# Designing an antibody Fv against a Pseudomonas PH domain-containing protein

The binder covered a surface made of strands, the loops beside them and one side of a helix. Arginines were prominent there, next to a flat patch of alanines and glycines. The target was a PH domain-containing protein from Pseudomonas, possibly a single domain of it.

Target sequence: MTPAEREHDAQLAEAYWATRERKTFAVDMAAGDGRKTTYHRTIYVRASTAQEATDWAREHRSMFNTPKQVGFRARLAGPMELGCTAR

Starting antibody Fv: VH: EVQLQESGAELVRPGTSVKMSCKAAGYTFTDHYMGWVKQRPGHGLEWIGDIYPGSGGANYNEKFKGKATLTADTSSSTAYMQLSSLTSEDSALYYCARESWSIPFAYAYWGQGTLVTVSA VL: DIVMTQSPASLSASVGETVTITCRASENIESYLTWYQQKQGKSPQLLVYNANKLAEGVPSRFSGSGSGTQFSLKINSLQPEDFGSYYCQHFYHTPLTFGTGTKLEIK

Predicted starting complex, target first:
């Protein structure tokens, strides 16, 4: 996606998911040694909230071969990121 | 060297809007969450929200939903925050701060702050 | 929301003393706790991440400890440049709330 497409997709994400009970969250999992990133993976989790998506990723971190000191951040996944069209 | 340069101080009237900027340099702008933080005397630091410029996805503190709007312009490596319907409670120093995957998700770099004064 | 409570709210100490500042989380945040120092008129600066990891360039007289809901920042052999305000913040869930702050004054 181009930069403009990414910005537009983010603006659409809130409206796209507003009427849906379950949403897709992008969860970034990352770790490093304080200077360089040594692990980064984005996973997509179906959940009702970002907190639920993050908790699922934490509970299942061993499935993704994460380092011991991995951090988690979640955001709504945009419809363009997922290959969906806005409604 | 990572640098975050915020826009200059703003003196504005109640009921108007203000849009401030945070220009990033020295790193790949799209690879790191950018947070926004409010500081008033007696209220400490308050987290407003953050944005991931790589996708434009944002998270908001519910307290600031409807008040703050976070955007990013990847072509200029600049994050923006707009505050709407200003009141005296919005008079504060506003920081942008960058997370880092290498220390994961602490605010390692901070802008110098944008002072907003809302005055009748 | 996870409420972060620091104690003491303010503290006076002499150069060379050892001080400890505490931070309590209202929920288990594992080790997703960060400490910042803010000197008068300056932006906050990262001191400790992941509860006990020193940020680059931070003197070894600073140390962080704790997990779950109880965390501490210890400053050994206090120096004149250490006075200012100290804040904790969690990175467990959004909102990424800050602690109430501790002001450290040098006698």
């Amino acid at each position: 996606m181009t930069p403009a497409e990414r910005e537009h997709d983010a603006q659409l994400a809130e409206a796209y998911w507003a009427t849906r009970e379950r949403k897709t969250f992008a969860v970034d999992m990352a770790a490093g040694d304080g200077r360089k990133t040594t692990y980064h993976r984005t996973i997509y989790v179906r959940a009702s909230t970002a907190q639920e998506a993050t908790d699922w990723a934490r509970e299942h971190r061993s499935m993704f071969n994460t380092p011991k000191q991995v951090g988690f951040r979640a955001r709504l996944a945009g419809p363009m990121e997922l290959g969906c069209t806005a409604r | 060297e990572v640098q975050l340069q915020e826009s200059g101080a703003e003196l504005v009237r109640p009921g108007t809007s203000v849009k401030m900027s945070c220009k990033a340099a020295g790193y790949t702008f799209t690879d790191h969450y950018m947070g926004w933080v409010k500081q008033r005397p007696g209220h400490g630091l308050e987290w407003i929200g953050d944005i991931y410029p790589g996708s434009g996805g944002a998270n908001y503190n519910e307290k600031f939903k409807g008040k703050a709007t976070l955007t990013a312009d990847t072509s200029s490596s600049t994050a923006y925050m707009q505050l709407s319907s200003l009141t005296s409670e919005d008079s504060a120093l506003y920081y942008c701060a960058r997370e880092s995957w290498s220390i994961p998700f602490a605010y390692a770099y901070w802008g110098q702050g944008t002072l907003v004064t809302v005055s009748a | 929301d996870i409420v972060m409570t620091q104690s003491p709210a303010s503290l006076s100490a002499s150069v060379g003393e050892t001080v400890t500042i505490t931070c309590r989380a209202s929920e288990n945040i594992e080790s997703y706790l960060t400490w910042y120092q803010q000197k008068q008129g300056k932006s906050p600066q990262l001191l400790v991440y992941n509860a006990n990891k020193l940020a680059e360039g931070v003197p070894s007289r600073f140390s962080g400890s704790g997990s779950g809901t109880q965390f501490s920042l210890k400053i050994n052999s206090l120096q004149p440049e250490d006075f200012g305000s100290y804040y904790c913040q969690h990175f467990y869930h959004t909102p990424l709330t800050f602690g109430t702050g501790t002001k450290l004054e040098i006698k």

All structures and binding outcomes here were computed, and none was measured. Heavy- and light-chain residues carry the prefixes H: and L:, while target residues have none, and numbering is sequential along each chain. Each design was built on and compared with the best so far, called the working design.

## Design 1: L:H93E

L:His93, in CDR-L3, rested against Gln51 on the target helix. With L:H93E, the binder's predicted hold on the target loosened, and the starting sequence remained the working design.

The glutamate hydrogen-bonded to Gln51 but sat near Asp55, and H:Phe105 lost contact with Ala30, Phe72 and Arg73. Repulsion between the two acids probably outweighed the hydrogen bond.

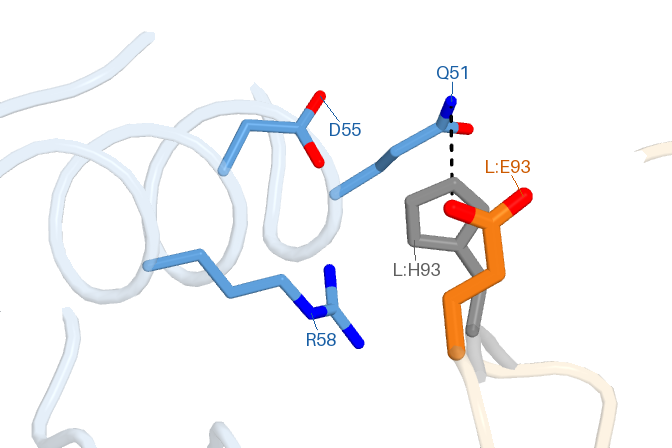
L:H93E near Gln51, Asp55 and Arg58, with the old side chain gray, the new one orange and target residues blue. Only one of the repeated predictions is pictured each time, with dashes for its possible hydrogen bonds; some don't hold up in repeat predictions, and the text doesn't count them.

## Design 2: H:D50G and H:S55A

In CDR-H2, H:Asp50 formed a salt bridge with Arg73, and H:Ser55 hydrogen-bonded to Arg75. This variant's predicted affinity fell far below that of the working design, and it was dropped.

No reliable bound arrangement emerged. Both changes removed a polar partner of an arginine. The salt bridge seemed the likelier cause, though neither change was tried alone.

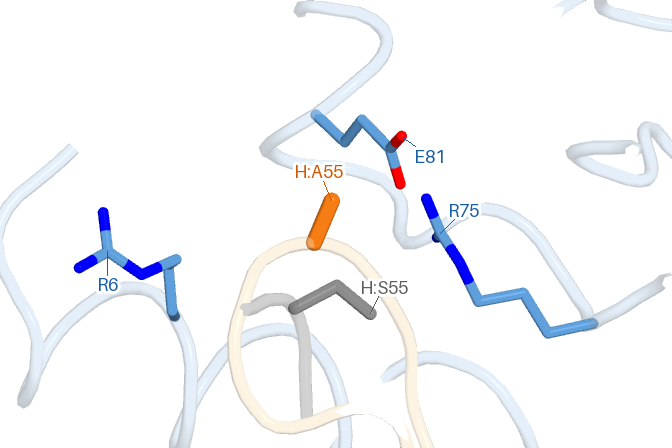
H:S55A, overlaid on the earlier complex, near Arg6, Arg75 and Glu81.

## Design 3: H:G57E

H:Gly57, also in CDR-H2, only grazed Ala10 and Arg75. Basically, H:G57E pushed predicted binding upward, and this became the working design.

The glutamate lay against Leu76 and Gly78. H:Tyr33 gained a hydrogen bond to Arg75, while those from H:Ser55 to Arg75 and the H:Gly54 backbone to Arg6 disappeared. No new salt bridge appeared, so the benefit may have come from filling empty space.

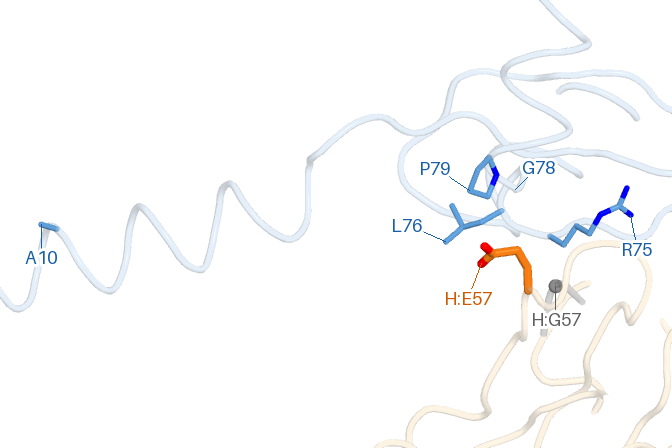
H:G57E with Ala10, Arg75, Leu76, Gly78 and Pro79.

## Design 4: H:Y52H and H:E99L

H:Tyr52 leaned on Arg75, and H:Glu99 in CDR-H3 formed a salt bridge with Arg73. Following these changes, predicted binding was sharply reduced, and the pair was discarded.

The complex could not be placed with confidence. Leucine cannot balance an arginine's charge, and histidine offers a smaller ring than tyrosine, so either could have contributed.

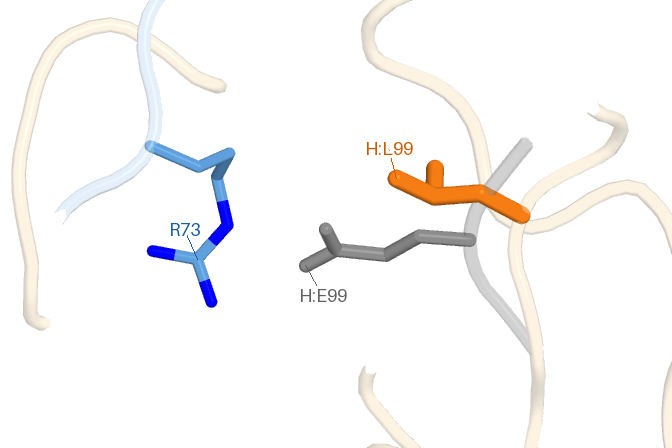
H:E99L, overlaid on the earlier complex, beside Arg73.

## Design 5: L:H93V

In the working design, L:His93 both touched and hydrogen-bonded to Gln51. With L:H93V, the modelled hold loosened greatly, so histidine stayed.

Valine still touched Gln51 but could not hydrogen-bond to it, and H:Phe105 lost contact with Asp28. Together with Design 1, this suggested a preference for a polar side chain without negative charge, although the contacts did not explain the size of the drop.

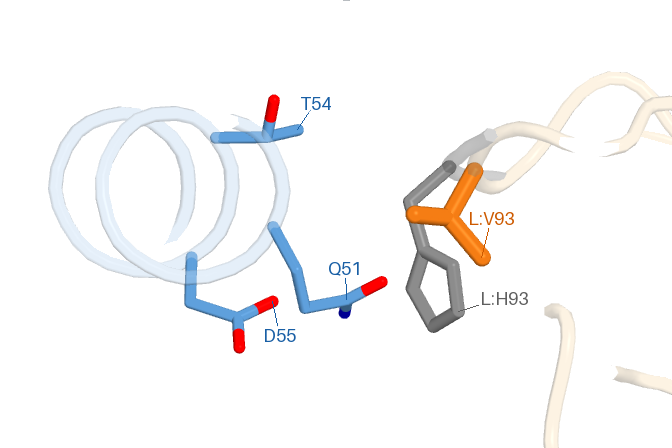
L:H93V with Gln51, Thr54 and Asp55.

## Design 6: H:Y33F and H:P104L

H:Tyr33, in CDR-H1, lay against Arg73 and Arg75 and hydrogen-bonded to the latter. H:Pro104, in CDR-H3, covered Ala30, Ala31 and Gly71. The variant's computed affinity rose above that of the working design, and both changes were carried forward.

Phenylalanine stayed against both arginines without the hydroxyl, and leucine contacted Val70 and Gly71. L:Tyr49 settled against Gly34 and L:Asn50 hydrogen-bonded to Gln69, while H:Asn59 lost its bond to the Ala74 backbone. Leucine may have suited the nonpolar patch better, but the credit could not be divided.

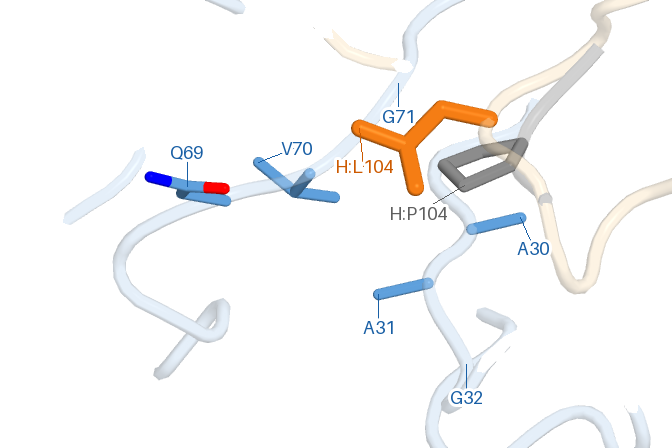
H:P104L with Ala30, Ala31, Val70 and Gly71.

## Design 7: H:E57G and L:Y92F

H:Glu57 touched Leu76. L:Tyr92, in CDR-L3, lay along Arg58 and hydrogen-bonded to it through its own backbone. Basically, the pair pushed expected binding downward and was not kept.

Phenylalanine preserved both interactions with Arg58, whereas glycine made no lasting contact. Given Design 3, losing the glutamate was the more plausible cause.

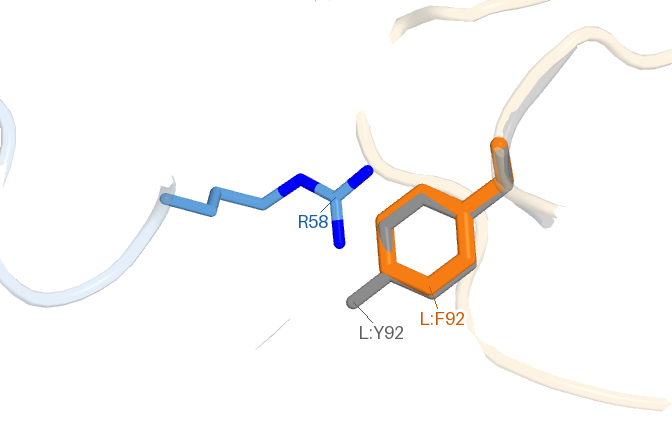
L:Y92F beside Arg58, with the earlier binder overlaid on the new complex.

## Design 8: H:F105N and L:Y49H

H:Phe105, in CDR-H3, spanned Asp28, Ala30, Gly71, Phe72 and Arg73. The framework residue L:Tyr49 touched Gly34 and hydrogen-bonded to its backbone. Following these changes, modelled binding was reduced, and the working design stood.

Asparagine touched Gly71 and hydrogen-bonded to the Phe72 backbone, while histidine had no stable partner. New heavy-chain contacts with Glu7, Ala10 and Gln11 apparently did not make up for the lost aromatic coverage.

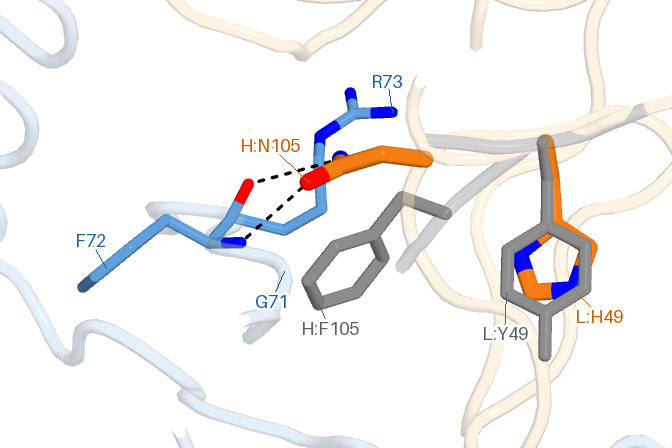
H:F105N and L:Y49H, with the earlier binder overlaid and Gly71, Phe72 and Arg73 drawn.

## Design 9: H:S102G and H:F105Y

H:Ser102, in CDR-H3, made backbone-to-backbone hydrogen bonds with Gly32 and Gly34 and touched Lys36. H:Phe105 lay across the strands. With these changes, the predicted hold weakened severely, and both were rejected.

The binder had no well-defined placement. Glycine may have made the loop too flexible, or the tyrosine hydroxyl may have found no room against the strands.

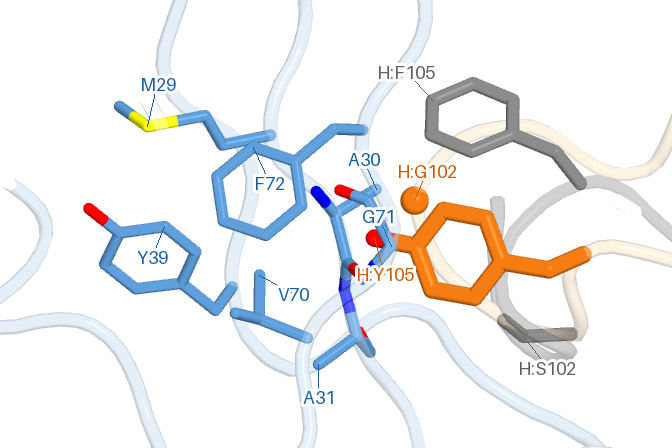
H:F105Y and H:S102G, overlaid on the earlier complex, with Ala30, Ala31, Val70, Gly71 and Phe72.

## Design 10: H:Y52F and H:S55R

H:Tyr52 rested on Arg75, and H:Ser55 just brushed Leu76. This variant's expected affinity decreased relative to the working design, so it was set aside.

Phenylalanine kept the Arg75 contact. The new arginine touched Arg75 and formed salt bridges with Asp9 and Glu81, but brought positive charge close to Arg6 and Arg75. Repulsion may have outweighed those bridges, though the missing hydroxyl could also have mattered.

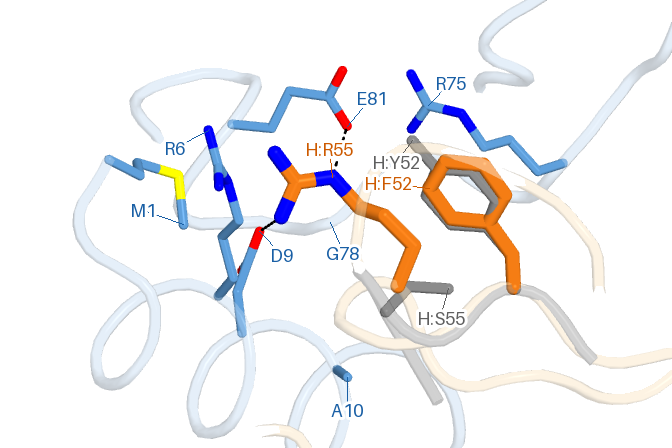
H:S55R and H:Y52F, with the earlier binder overlaid, near Arg6, Asp9, Arg75 and Glu81.

## Design 11: H:F33V

H:Phe33 lay against Arg73 and Arg75. Basically, H:F33V pushed computed binding steeply downward, and phenylalanine was retained.

No dependable complex was obtained. This single change implicated the ring directly. An aromatic face can stack against arginine's flat charged group, and valine was probably too short to reach.

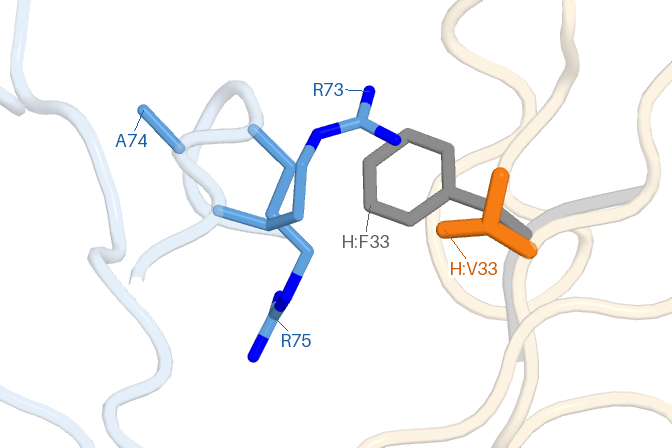
H:F33V, overlaid on the earlier complex, with Arg73, Ala74 and Arg75.

## Design 12: H:S102P and L:Y49D

H:Ser102 paired with the backbone of Gly32 and Gly34, and L:Tyr49 also bonded to Gly34. Following these changes, predicted binding was greatly reduced, and neither was adopted.

The binder's position became uncertain. Proline lacks a backbone NH to donate, and aspartate is much shorter than tyrosine, so either could have disrupted the grip on this loop.

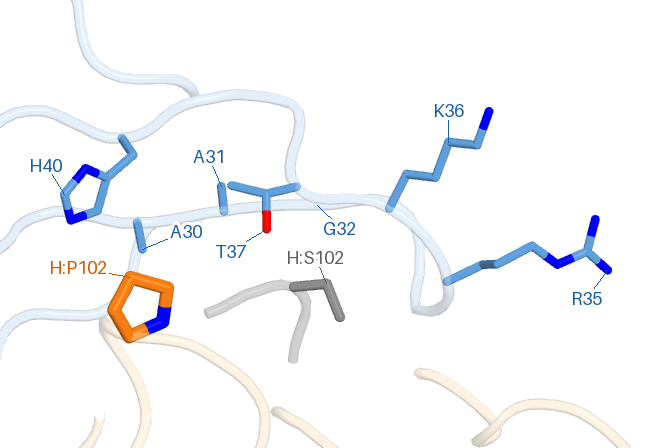
H:S102P, overlaid on the earlier complex, near Gly32, Arg35, Lys36 and Thr37.

## Design 13: H:L104K and L:Y49S

H:Leu104 covered Val70 and Gly71, while L:Tyr49 held Gly34. With this pair, the modelled hold loosened drastically, and the working design was unchanged.

No convincing bound geometry was found. Lysine would put a charge on a nonpolar patch, and serine probably could not reach Gly34.

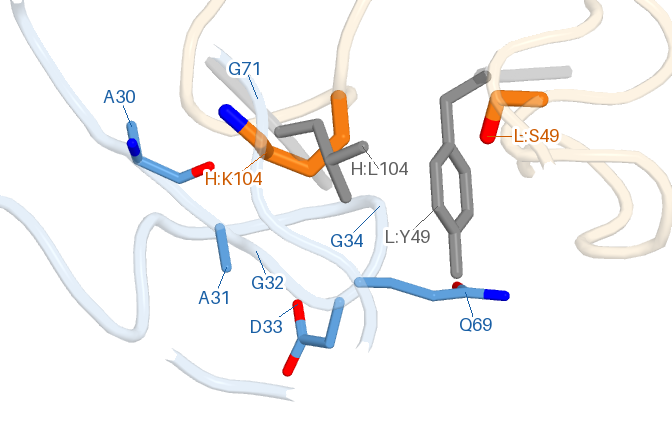
H:L104K and L:Y49S with Ala31, Gly34, Gln69 and Gly71.

## Design 14: H:S55T and H:I103V

H:Ser55 made marginal contact with Leu76, and H:Ile103 in CDR-H3 touched Gly34. The variant's predicted affinity increased, and it became the working design.

Threonine lightly brushed Leu76 and Gly78, valine kept the Gly34 contact, and H:Glu99 now lay against Arg73. These small differences did not clearly explain the gain or show which change produced it.

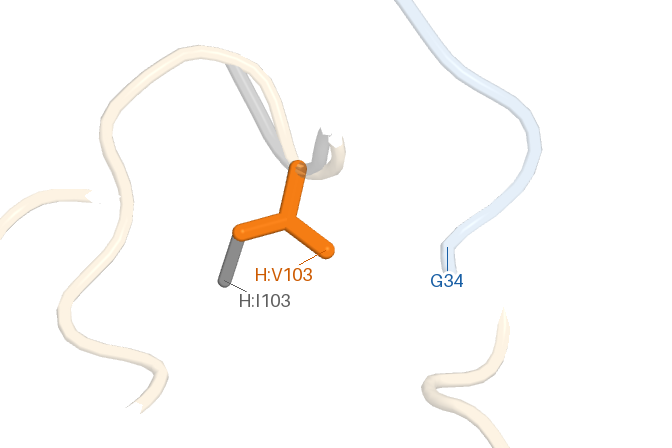
H:I103V beside Gly34.

## Design 15: H:D50Q and L:Y32I

H:Asp50 paired with Arg73. L:Tyr32, in CDR-L1, leaned on Arg58 and hydrogen-bonded to the Val70 backbone. Basically, these changes pushed expected binding far downward, and they were abandoned.

The complex was not reliably defined. Glutamine lacks the charge for a salt bridge, and isoleucine has neither ring nor hydroxyl, so both sites probably suffered.

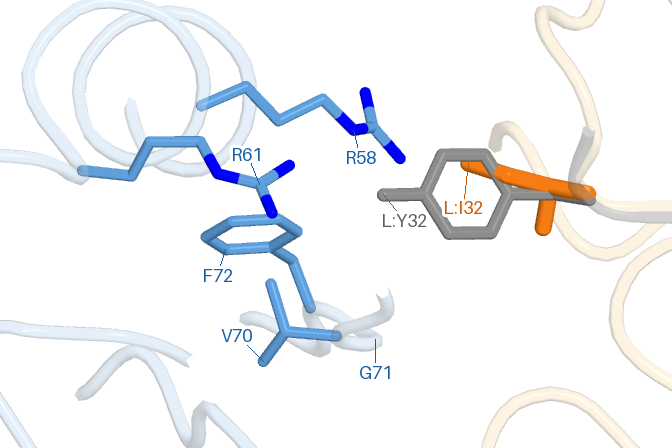
L:Y32I, overlaid on the earlier complex, with Arg58, Arg61, Val70 and Phe72.

## Design 16: H:F33L and L:Y92A

H:Phe33 contacted Arg73 and Arg75, while L:Tyr92 lay along Arg58 and bonded to it through the backbone. Following these changes, computed binding was heavily reduced, and both rings were kept.

No trustworthy placement resulted. Each change took an aromatic face away from arginine, consistent with Design 11, although their effects could not be separated.

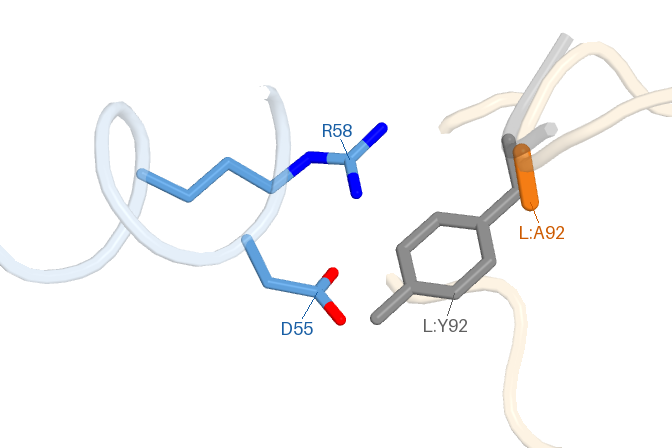
L:Y92A, overlaid on the earlier complex, near Asp55 and Arg58.

## Design 17: H:E99G and L:Y92H

H:Glu99 lay against Arg73 in a salt bridge, and L:Tyr92 engaged Arg58. With these changes, the predicted hold slackened greatly, and the variant was discarded.

Glycine made no persistent contact. Histidine kept the backbone hydrogen bond to Arg58 but no longer rested against it. Weaker engagement of both arginines was the likely reason.

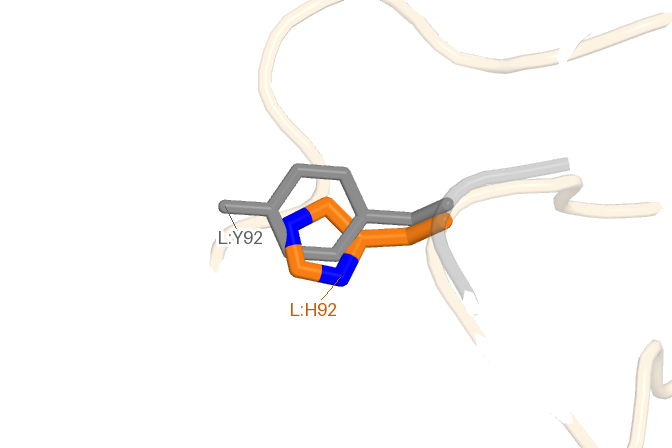
L:Y92H, with the earlier binder overlaid and no target residue near enough to draw.

## Design 18: H:F33N and L:Y32F

H:Phe33 sat against Arg73 and Arg75, and L:Tyr32 linked Arg58 with the Val70 backbone. This variant's modelled affinity dropped far below that of the working design, and it was not taken forward.

Its bound position remained unresolved. Losing the H:Phe33 ring may have been enough, which left the importance of the L:Tyr32 hydroxyl open.

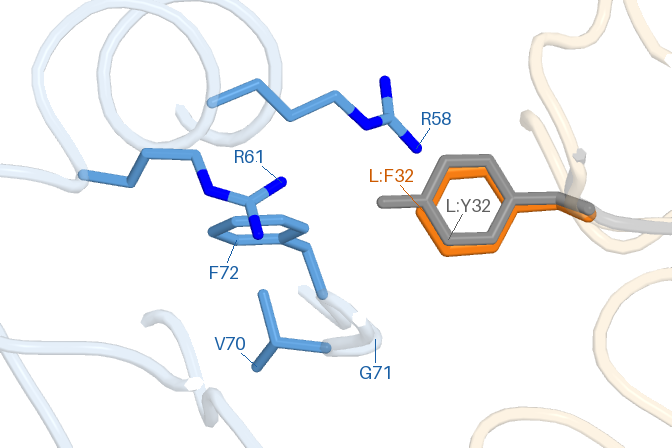
L:Y32F, overlaid on the earlier complex, with Arg58, Arg61, Val70 and Phe72.

## The resulting binder

Design 14 was the best overall, carrying H:Y33F, H:S55T, H:G57E, H:I103V and H:P104L with an unchanged light chain. It was predicted to bind far better than the start, through a confidently modelled interface.

Final Fv: VH: EVQLQESGAELVRPGTSVKMSCKAAGYTFTDHFMGWVKQRPGHGLEWIGDIYPGTGEANYNEKFKGKATLTADTSSSTAYMQLSSLTSEDSALYYCARESWSVLFAYAYWGQGTLVTVSA VL: DIVMTQSPASLSASVGETVTITCRASENIESYLTWYQQKQGKSPQLLVYNANKLAEGVPSRFSGSGSGTQFSLKINSLQPEDFGSYYCQHFYHTPLTFGTGTKLEIK

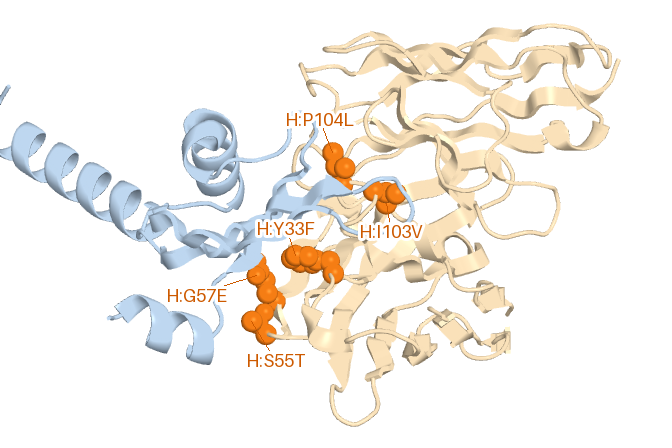
The final complex, with the target pale blue, the binder pale orange and side chains that differ from the start as orange spheres.

## What the target wanted from a binder

The predictions favored acids and aromatic rings around the target's arginines. H:Asp50 and H:Glu99 paired with Arg73, H:Phe33 and H:Tyr52 lay against Arg75, and L:Tyr32 and L:Tyr92 flanked Arg58. H:Phe33, which also touched Arg73, gave the clearest evidence for a ring, since most other positions were changed only in pairs.

On the flat strand surface, they favored nonpolar bulk from H:Leu104 and H:Phe105, alongside the untested H:Trp101. The Gly34 loop was held by the H:Ser102 backbone, H:Val103 and L:Tyr49. At the edges, the preferred residues were glutamate at H:57, a small polar side chain at H:55 and histidine at L:93.

The predictions argued against neutralizing the acids at Arg73, shrinking the aromatics, or placing glycine or proline at H:102. They also disfavored designs with charge on the nonpolar patch, an acid near Asp55, or an arginine beside Arg6 and Arg75.